# Substitutions in a nanobody against a DUF1285 protein

The target is a bacterial DUF1285 domain-containing protein, possibly a single domain of it.

Target sequence: MESELKEMIIPKEDALFWLDKNGVWHGENGKFEHPKIIRHFNASIKKDDMGYHLCQPREGFLEKVYFTYEDTALFVIDIIEEKDAQLTLLLSTREPLILEPGQLYTCNDNLYVQTPEHCIKFSQRALVKISAFLEDDGENLCLDLGGVLHEIPEKDVCNSGQ

Starting nanobody, numbered sequentially rather than by an antibody scheme: QVQLVETGGGLVQAGGSLRLSCVASGGTSRIYAMGWFRQAPGKERDFVAGILVINDDTYYQDSVKGRFTISRDNAKNTVYLQMNSLKPEDTAVYYCKADLLTEFSPYLPVEVWGRGTLVTVSS

Backbone model:
Amino acid sequence: MESELKEMIIPKEDALFWLDKNGVWHGENGKFEHPKIIRHFNASIKKDDMGYHLCQPREGFLEKVYFTYEDTALFVIDIIEEKDAQLTLLLSTREPLILEPGQLYTCNDNLYVQTPEHCIKFSQRALVKISAFLEDDGENLCLDLGGVLHEIPEKDVCNSGQ
Amino acid sequence: QVQLVETGGGLVQAGGSLRLSCVASGGTSRIYAMGWFRQAPGKERDFVAGILVINDDTYYQDSVKGRFTISRDNAKNTVYLQMNSLKPEDTAVYYCKADLLTEFSPYLPVEVWGRGTLVTVSS
Repeated sequence: MESELKEMIIPKEDALFWLDKNGVWHGENGKFEHPKIIRHFNASIKKDDMGYHLCQPREGFLEKVYFTYEDTALFVIDIIEEKDAQLTLLLSTREPLILEPGQLYTCNDNLYVQTPEHCIKFSQRALVKISAFLEDDGENLCLDLGGVLHEIPEKDVCNSGQ
Repeated sequence: QVQLVETGGGLVQAGGSLRLSCVASGGTSRIYAMGWFRQAPGKERDFVAGILVINDDTYYQDSVKGRFTISRDNAKNTVYLQMNSLKPEDTAVYYCKADLLTEFSPYLPVEVWGRGTLVTVSS
């Protein structure tokens, strides 16, 4: 491991892009449309004690560009059913996350995963896919994994934020 | 749009000193880092020193630490390279670079380079 790189910190007030409540990047000229750029931005998302940022190594330093986001910085974009009645969530960073059903909640007709470090919003596409595992037992929304029902609580105040 | 002009190069004897200047003009508000690179004949261009605009943090190639100092004059959009204890191996064309922040720069870096200024260190 080489010595620590100097960090160049660009605060969110100076960032020329932001992430909306649906996981769409916006810049000075409107919505991002190019798939390679979008994939790179999503893959670059990191979090530290100052918040979410895009992190890139540069020649001689580490660039950290903090950005504004409307709801969450991370999204579930796909769901993979595993052989053992387990669901793996694919995040907008393309990283996998094993679903722990007790971390789910709903708020304002959206589905979220609350881990110790992140609040992660389901995209509309991922919500459609997980709906195949959702059941209403007459009082509560539940996740059905292999015949075992897990209650998904509803919250009046969402835990999203900047 | 951003333009960089280097000055201060020339011929100096080993052990001598030179001060290079790089003046930035144009849309300089987007500059978030500036630095110096050098290219000796037949070699790749090599990093020398850099400075971050937001906090004036500096960083150096190991071979120049203690001999070279990068600094900035905020009011004049100018970056300096003070070169002391010069050696023949420091002979090169020295280039100023600016890094610009754009909406896509995390994906595609935007760099502006000067024309260079020649430094010759004779033994």

Nothing here comes from a binding experiment: every structure and every outcome is a prediction.

## T58L + P106D

In the binder, T58 of CDR2 grazes target K6. P106 of CDR3 rests against target F17, F41, L54 and Q56, and its backbone hydrogen-bonds to H40.

The calculation strongly disfavors the pair, so the starting design remains the parent. The variant cannot be placed reliably on the target. A carboxylate in a largely hydrophobic pocket is a plausible cause, but the two substitutions are not separated.

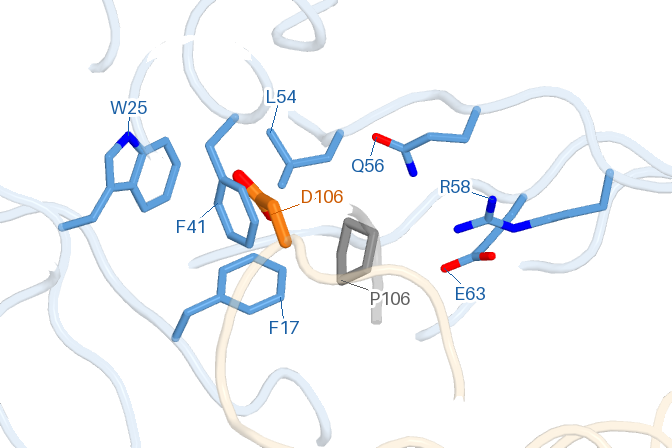
P106D overlaid on the parent's pose near target F17, F41, L54 and Q56, with the old side chain gray, the new one orange and target residues blue. The close-ups each come from a single predicted structure, whose polar contacts are dashed; the text follows the consensus of the predictions, so the two can differ.

## A33V

Binder A33, in CDR1, lies against target M8. Valine is favored by the calculation, and this variant becomes the parent.

The contacts do not explain the gain: V33 only brushes M8, and binder Y59 loses contact with target K6. The branched side chain may help by steadying the nanobody's own structure.

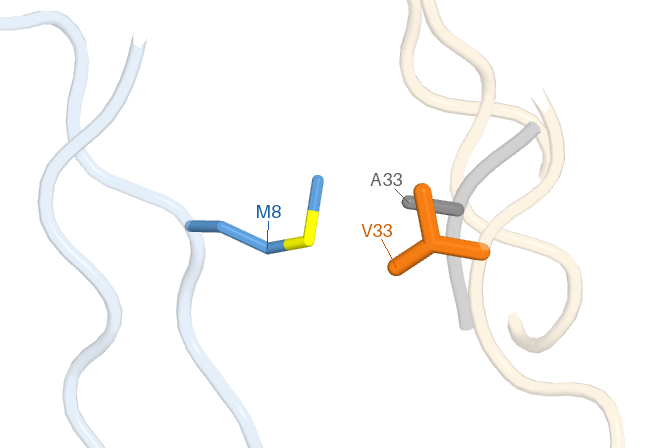
A33V beside target M8.

## Y32L + F104L

Binder Y32 contacts target I10 and E63 and hydrogen-bonds to the latter, while binder F104 sits against target F32 and I37.

Replacing both with leucine is heavily disfavored, and no dependable binding mode emerges. Two aromatic faces and a hydroxyl disappear together, so either position could be responsible.

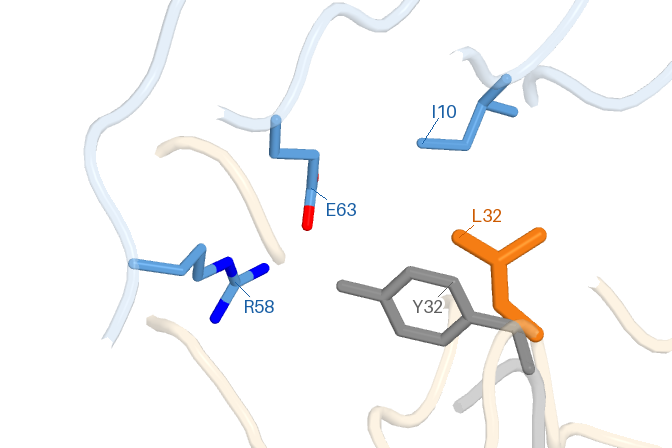
Y32L with target I10, R58 and E63.

## P106Y

Tyrosine replaces the binder proline that nestles among target F17, F41, L54 and Q56. This variant is strongly disfavored.

Y106 actually reaches more of the target, including S44, C55, E63 and V65, and adds hydrogen bonds to C55 and Q56. However, it loses target F17, and binder Y32 no longer packs against target E63. Proline's compact, rigid ring probably matters more than a wider reach.

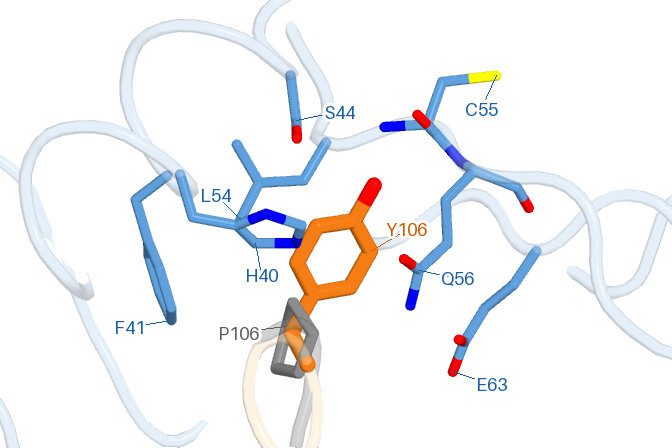
P106Y among target H40, F41, S44, L54, C55, Q56 and E63.

## Y107Q

Binder Y107 lies along a target helix, touching K36, I37 and H40. The calculation disfavors glutamine by a wide margin and finds no trustworthy pose. A flexible amide is probably a poor replacement for a flat ring on this surface.

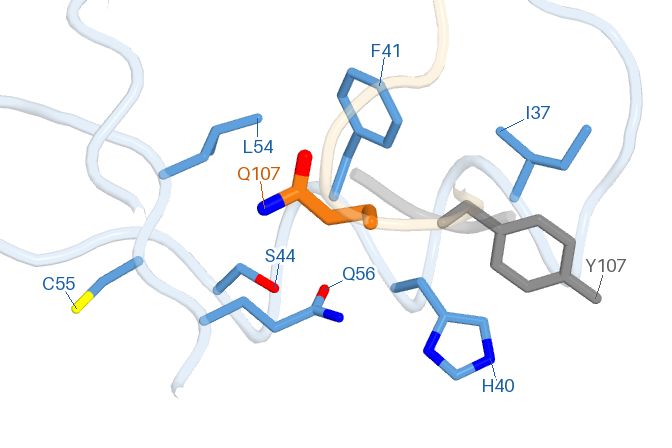
Y107Q near target I37, H40 and F41.

## E103W

Binder E103 contacts target L16, G27 and E28. It hydrogen-bonds to the backbone of E28 and N29 and to the N29 side chain, although it sits close to the like charge of E28.

Tryptophan is sharply disfavored, leaving the complex uncertain. It removes the possible repulsion, but its bulky ring cannot accept hydrogen bonds as a carboxylate does, which is likely the greater cost.

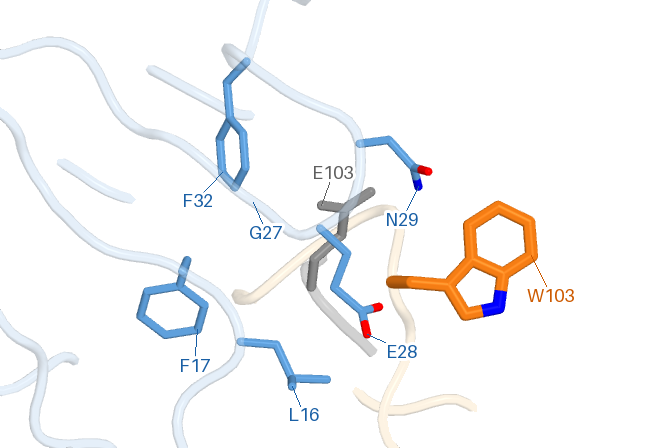
E103W overlaid on the parent's pose, with target L16, G27, E28 and N29.

## F104Y

This substitution adds a hydroxyl to the binder ring that meets target F32 and I37. The calculation is essentially indifferent, and the parent keeps F104. Tyrosine touches the same two residues, suggesting that the ring does the work and the hydroxyl is merely tolerated.

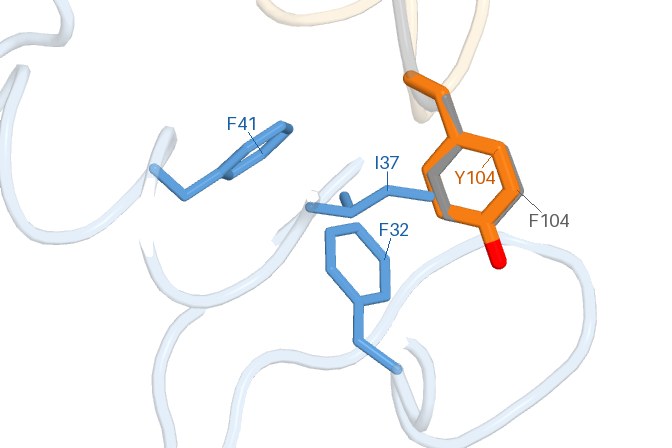
F104Y with target F32, I37 and F41.

## T102Y

Binder T102, in CDR3, makes only glancing contact with target L16. Tyrosine is strongly disfavored, and its complex cannot be modelled with confidence. So light a contact does not account for this; the substitution may instead disturb the shape of the loop.

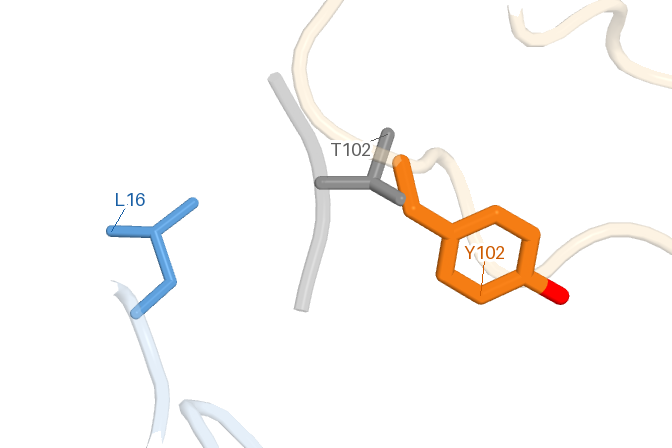
T102Y overlaid on the parent's pose, beside target L16.

## T102A

The same binder threonine, at the edge of target L16, now shrinks to alanine. This too is heavily disfavored, with no reliable placement. Since both larger and smaller residues fare poorly, crowding alone is an unlikely explanation. Threonine's branching or hydroxyl may help organize CDR3.

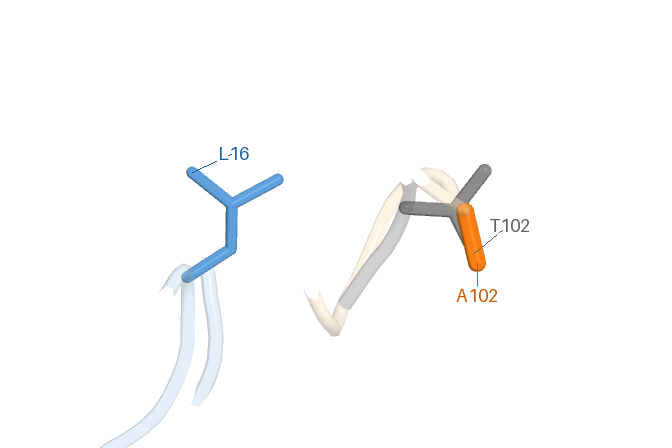
T102A overlaid on the parent's pose, beside target L16.

## Y107I

Isoleucine replaces the binder ring lying on target K36, I37 and H40. The calculation strongly disfavors it and settles on no credible pose. Hydrophobicity alone seems insufficient, as a short, branched side chain lacks tyrosine's flat face and polar tip.

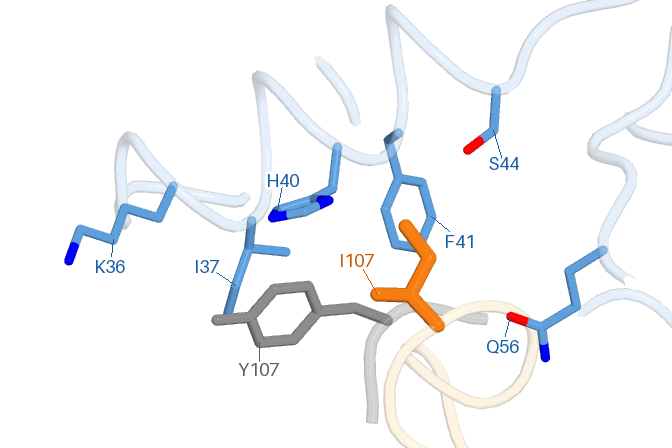
Y107I near target K36, I37, H40 and F41.

## Y32F + L52A

Binder Y32 touches target I10 and hydrogen-bonds to E63, and binder L52, in CDR2, leans on target M8. Together the substitutions are favored, giving a new parent that also carries A33V.

Binder F32 contacts target M8, I10 and E63 without the hydrogen bond, and A52 still touches M8. Binder F47, in the framework, gains contact with target G60, and binder Y59 regains target K6, while the backbone hydrogen bond from binder S105 to target R58 is lost. The nanobody may be settling differently around M8, but this variant alone cannot say which substitution helps.

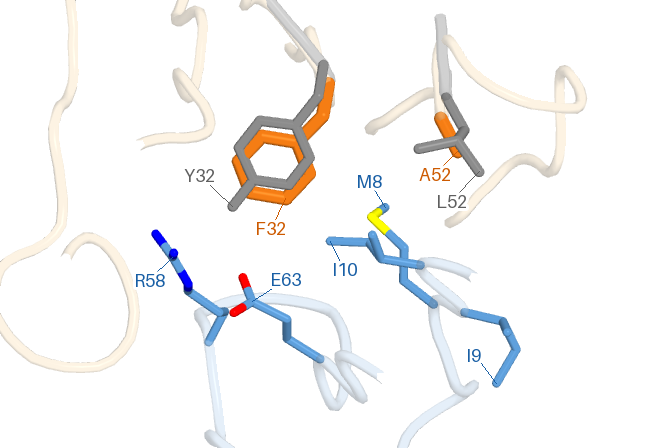
Y32F + L52A with target M8, I9, I10, R58 and E63.

## P106Q

Binder P106 still occupies the pocket of target F17, F41, L54 and Q56. Glutamine is disfavored by the calculation.

Q106 keeps those contacts and the backbone hydrogen bond to target H40, and adds a hydrogen bond to target E63, but binder P109 loses target R58. As with tyrosine, extra hydrogen bonding apparently fails to repay the loss of proline's restraint on the loop.

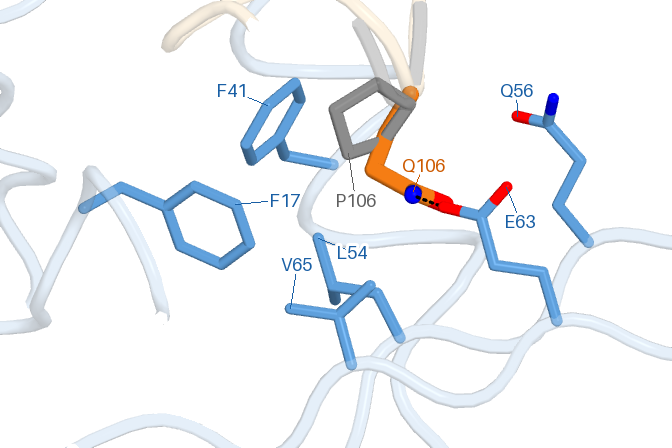
Q106, introduced by P106Q, among target F17, F41, L54, Q56 and E63.

## Y59E

Binder Y59, in CDR2, lies against target K6, M8 and F61 and hydrogen-bonds to the backbone of E7. Glutamate is severely disfavored, and the binding mode becomes uncertain. Although it might pair with K6, it removes a broad ring and puts charge beside nonpolar M8 and F61, which likely outweighs any attraction.

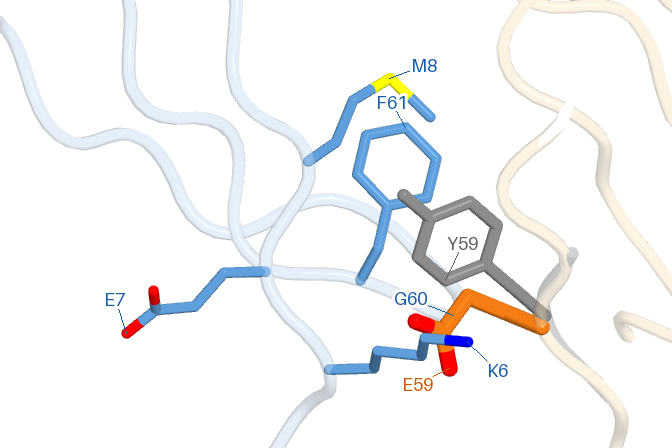
Y59E overlaid on the parent's pose, with target K6, E7, M8, G60 and F61.

## T102M

Methionine takes the place of the binder threonine that skims target L16. The calculation strongly disfavors it, again without a dependable pose. Even a flexible hydrophobic side chain cannot stand in, consistent with a role for threonine within the loop.

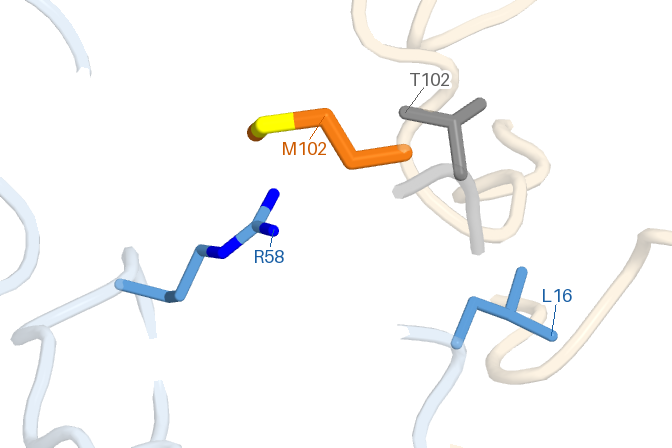
T102M overlaid on the parent's pose, near target L16 and R58.

## Y107W

Here binder Y107, on target K36, I37 and H40, gives way to a larger aromatic residue. The variant is strongly disfavored.

W107 keeps target I37 and H40 but trades K36 for F41. Binder S105 recovers its backbone hydrogen bond to target R58, while binder P106 loses target Q56. The larger ring seems to shift the loop, suggesting that tyrosine's particular shape matters.

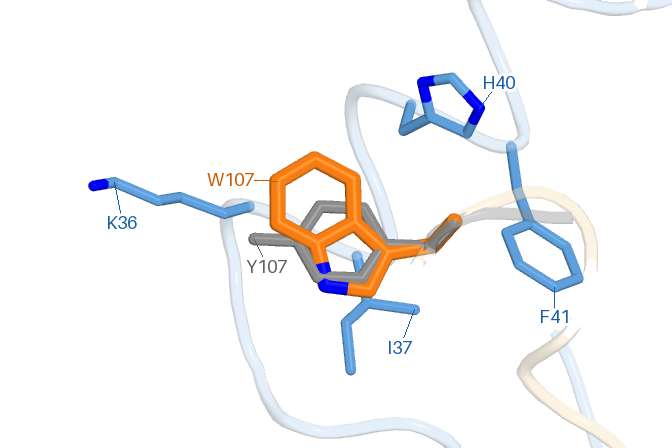
Y107W with target K36, I37, H40 and F41.

## Y107R

Arginine replaces the same binder tyrosine against target K36, I37 and H40. It is disfavored by a large margin, with no convincing placement. Positive charge near K36 may contribute, but the neutral replacements also fare badly, so losing tyrosine's fit is the simpler inference.

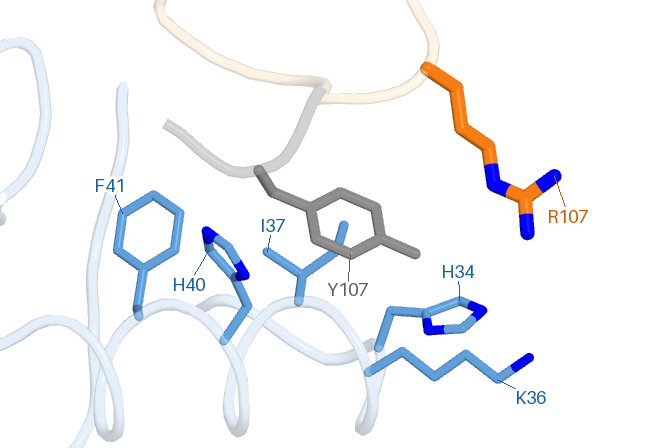
Y107R overlaid on the parent's pose, with target H34, K36, I37, H40 and F41.

## F32Y

Binder F32 contacts target M8, I10 and E63, and this substitution returns its hydroxyl. The calculation favors the variant, which becomes the parent.

Y32 keeps those contacts and restores the hydrogen bond to target E63, the likely source of the gain. The design now differs from the A33V parent only by L52A, so that substitution earns the credit for the earlier paired gain. A smaller side chain may let the binder sit closer around target M8.

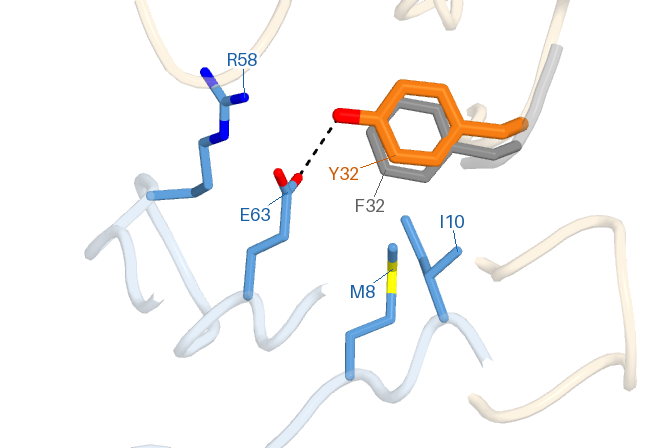
F32Y with target M8, I10, R58 and E63.

## I54R

Binder I54, in CDR2, touches target P11. Arginine is neither favored nor disfavored to any clear degree, so the parent is retained. R54 keeps the P11 contact and forms a salt bridge with target D14, whose benefit may be offset by the cost of shedding water and ordering a long side chain.

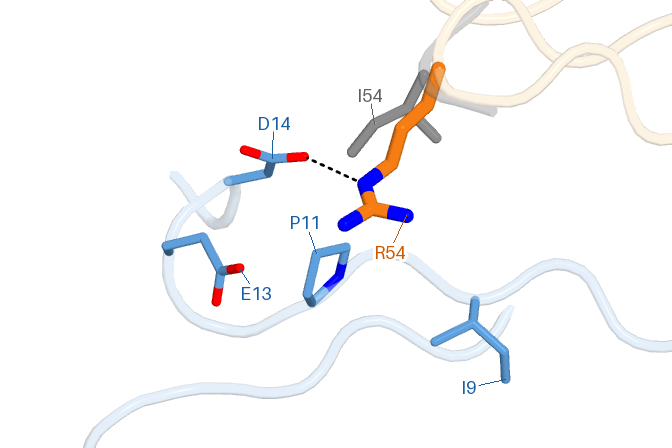
I54R near target I9, P11, E13 and D14.

## The resulting design

The best design carries A33V + L52A. The calculation strongly favors it over the starting nanobody and models its interface with confidence.

Final sequence: QVQLVETGGGLVQAGGSLRLSCVASGGTSRIYVMGWFRQAPGKERDFVAGIAVINDDTYYQDSVKGRFTISRDNAKNTVYLQMNSLKPEDTAVYYCKADLLTEFSPYLPVEVWGRGTLVTVSS

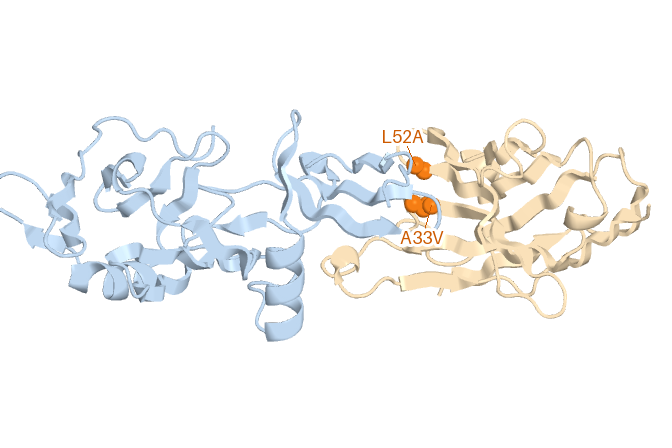
The final complex, with the target pale blue, the binder pale orange and the side chains that differ from the start as orange spheres.

## What this target wants from a binder

The predictions favor a CDR3 that keeps its shape and chemistry. Binder P106 suits the pocket of target F17, F41, L54 and Q56, and binder Y107 suits the helix at target K36, I37 and H40. Binder position 104 accepts phenylalanine or tyrosine against target F32 and I37. Binder E103 supplies hydrogen bonds to target E28 and N29, and binder T102 is preferred despite its minimal contact.

Around target M8, the predictions favor valine at binder position 33 and alanine at 52. They also favor two binder tyrosines: Y32, hydrogen-bonding to target E63, and Y59, covering target M8 and F61. Binder position 54 tolerates isoleucine or arginine.

They argue against charge at binder position 59, tryptophan at 103, and every replacement tried at 102, 106 and 107. An added hydrogen bond or salt bridge does not by itself improve predicted binding, especially when it costs the existing fit of CDR3.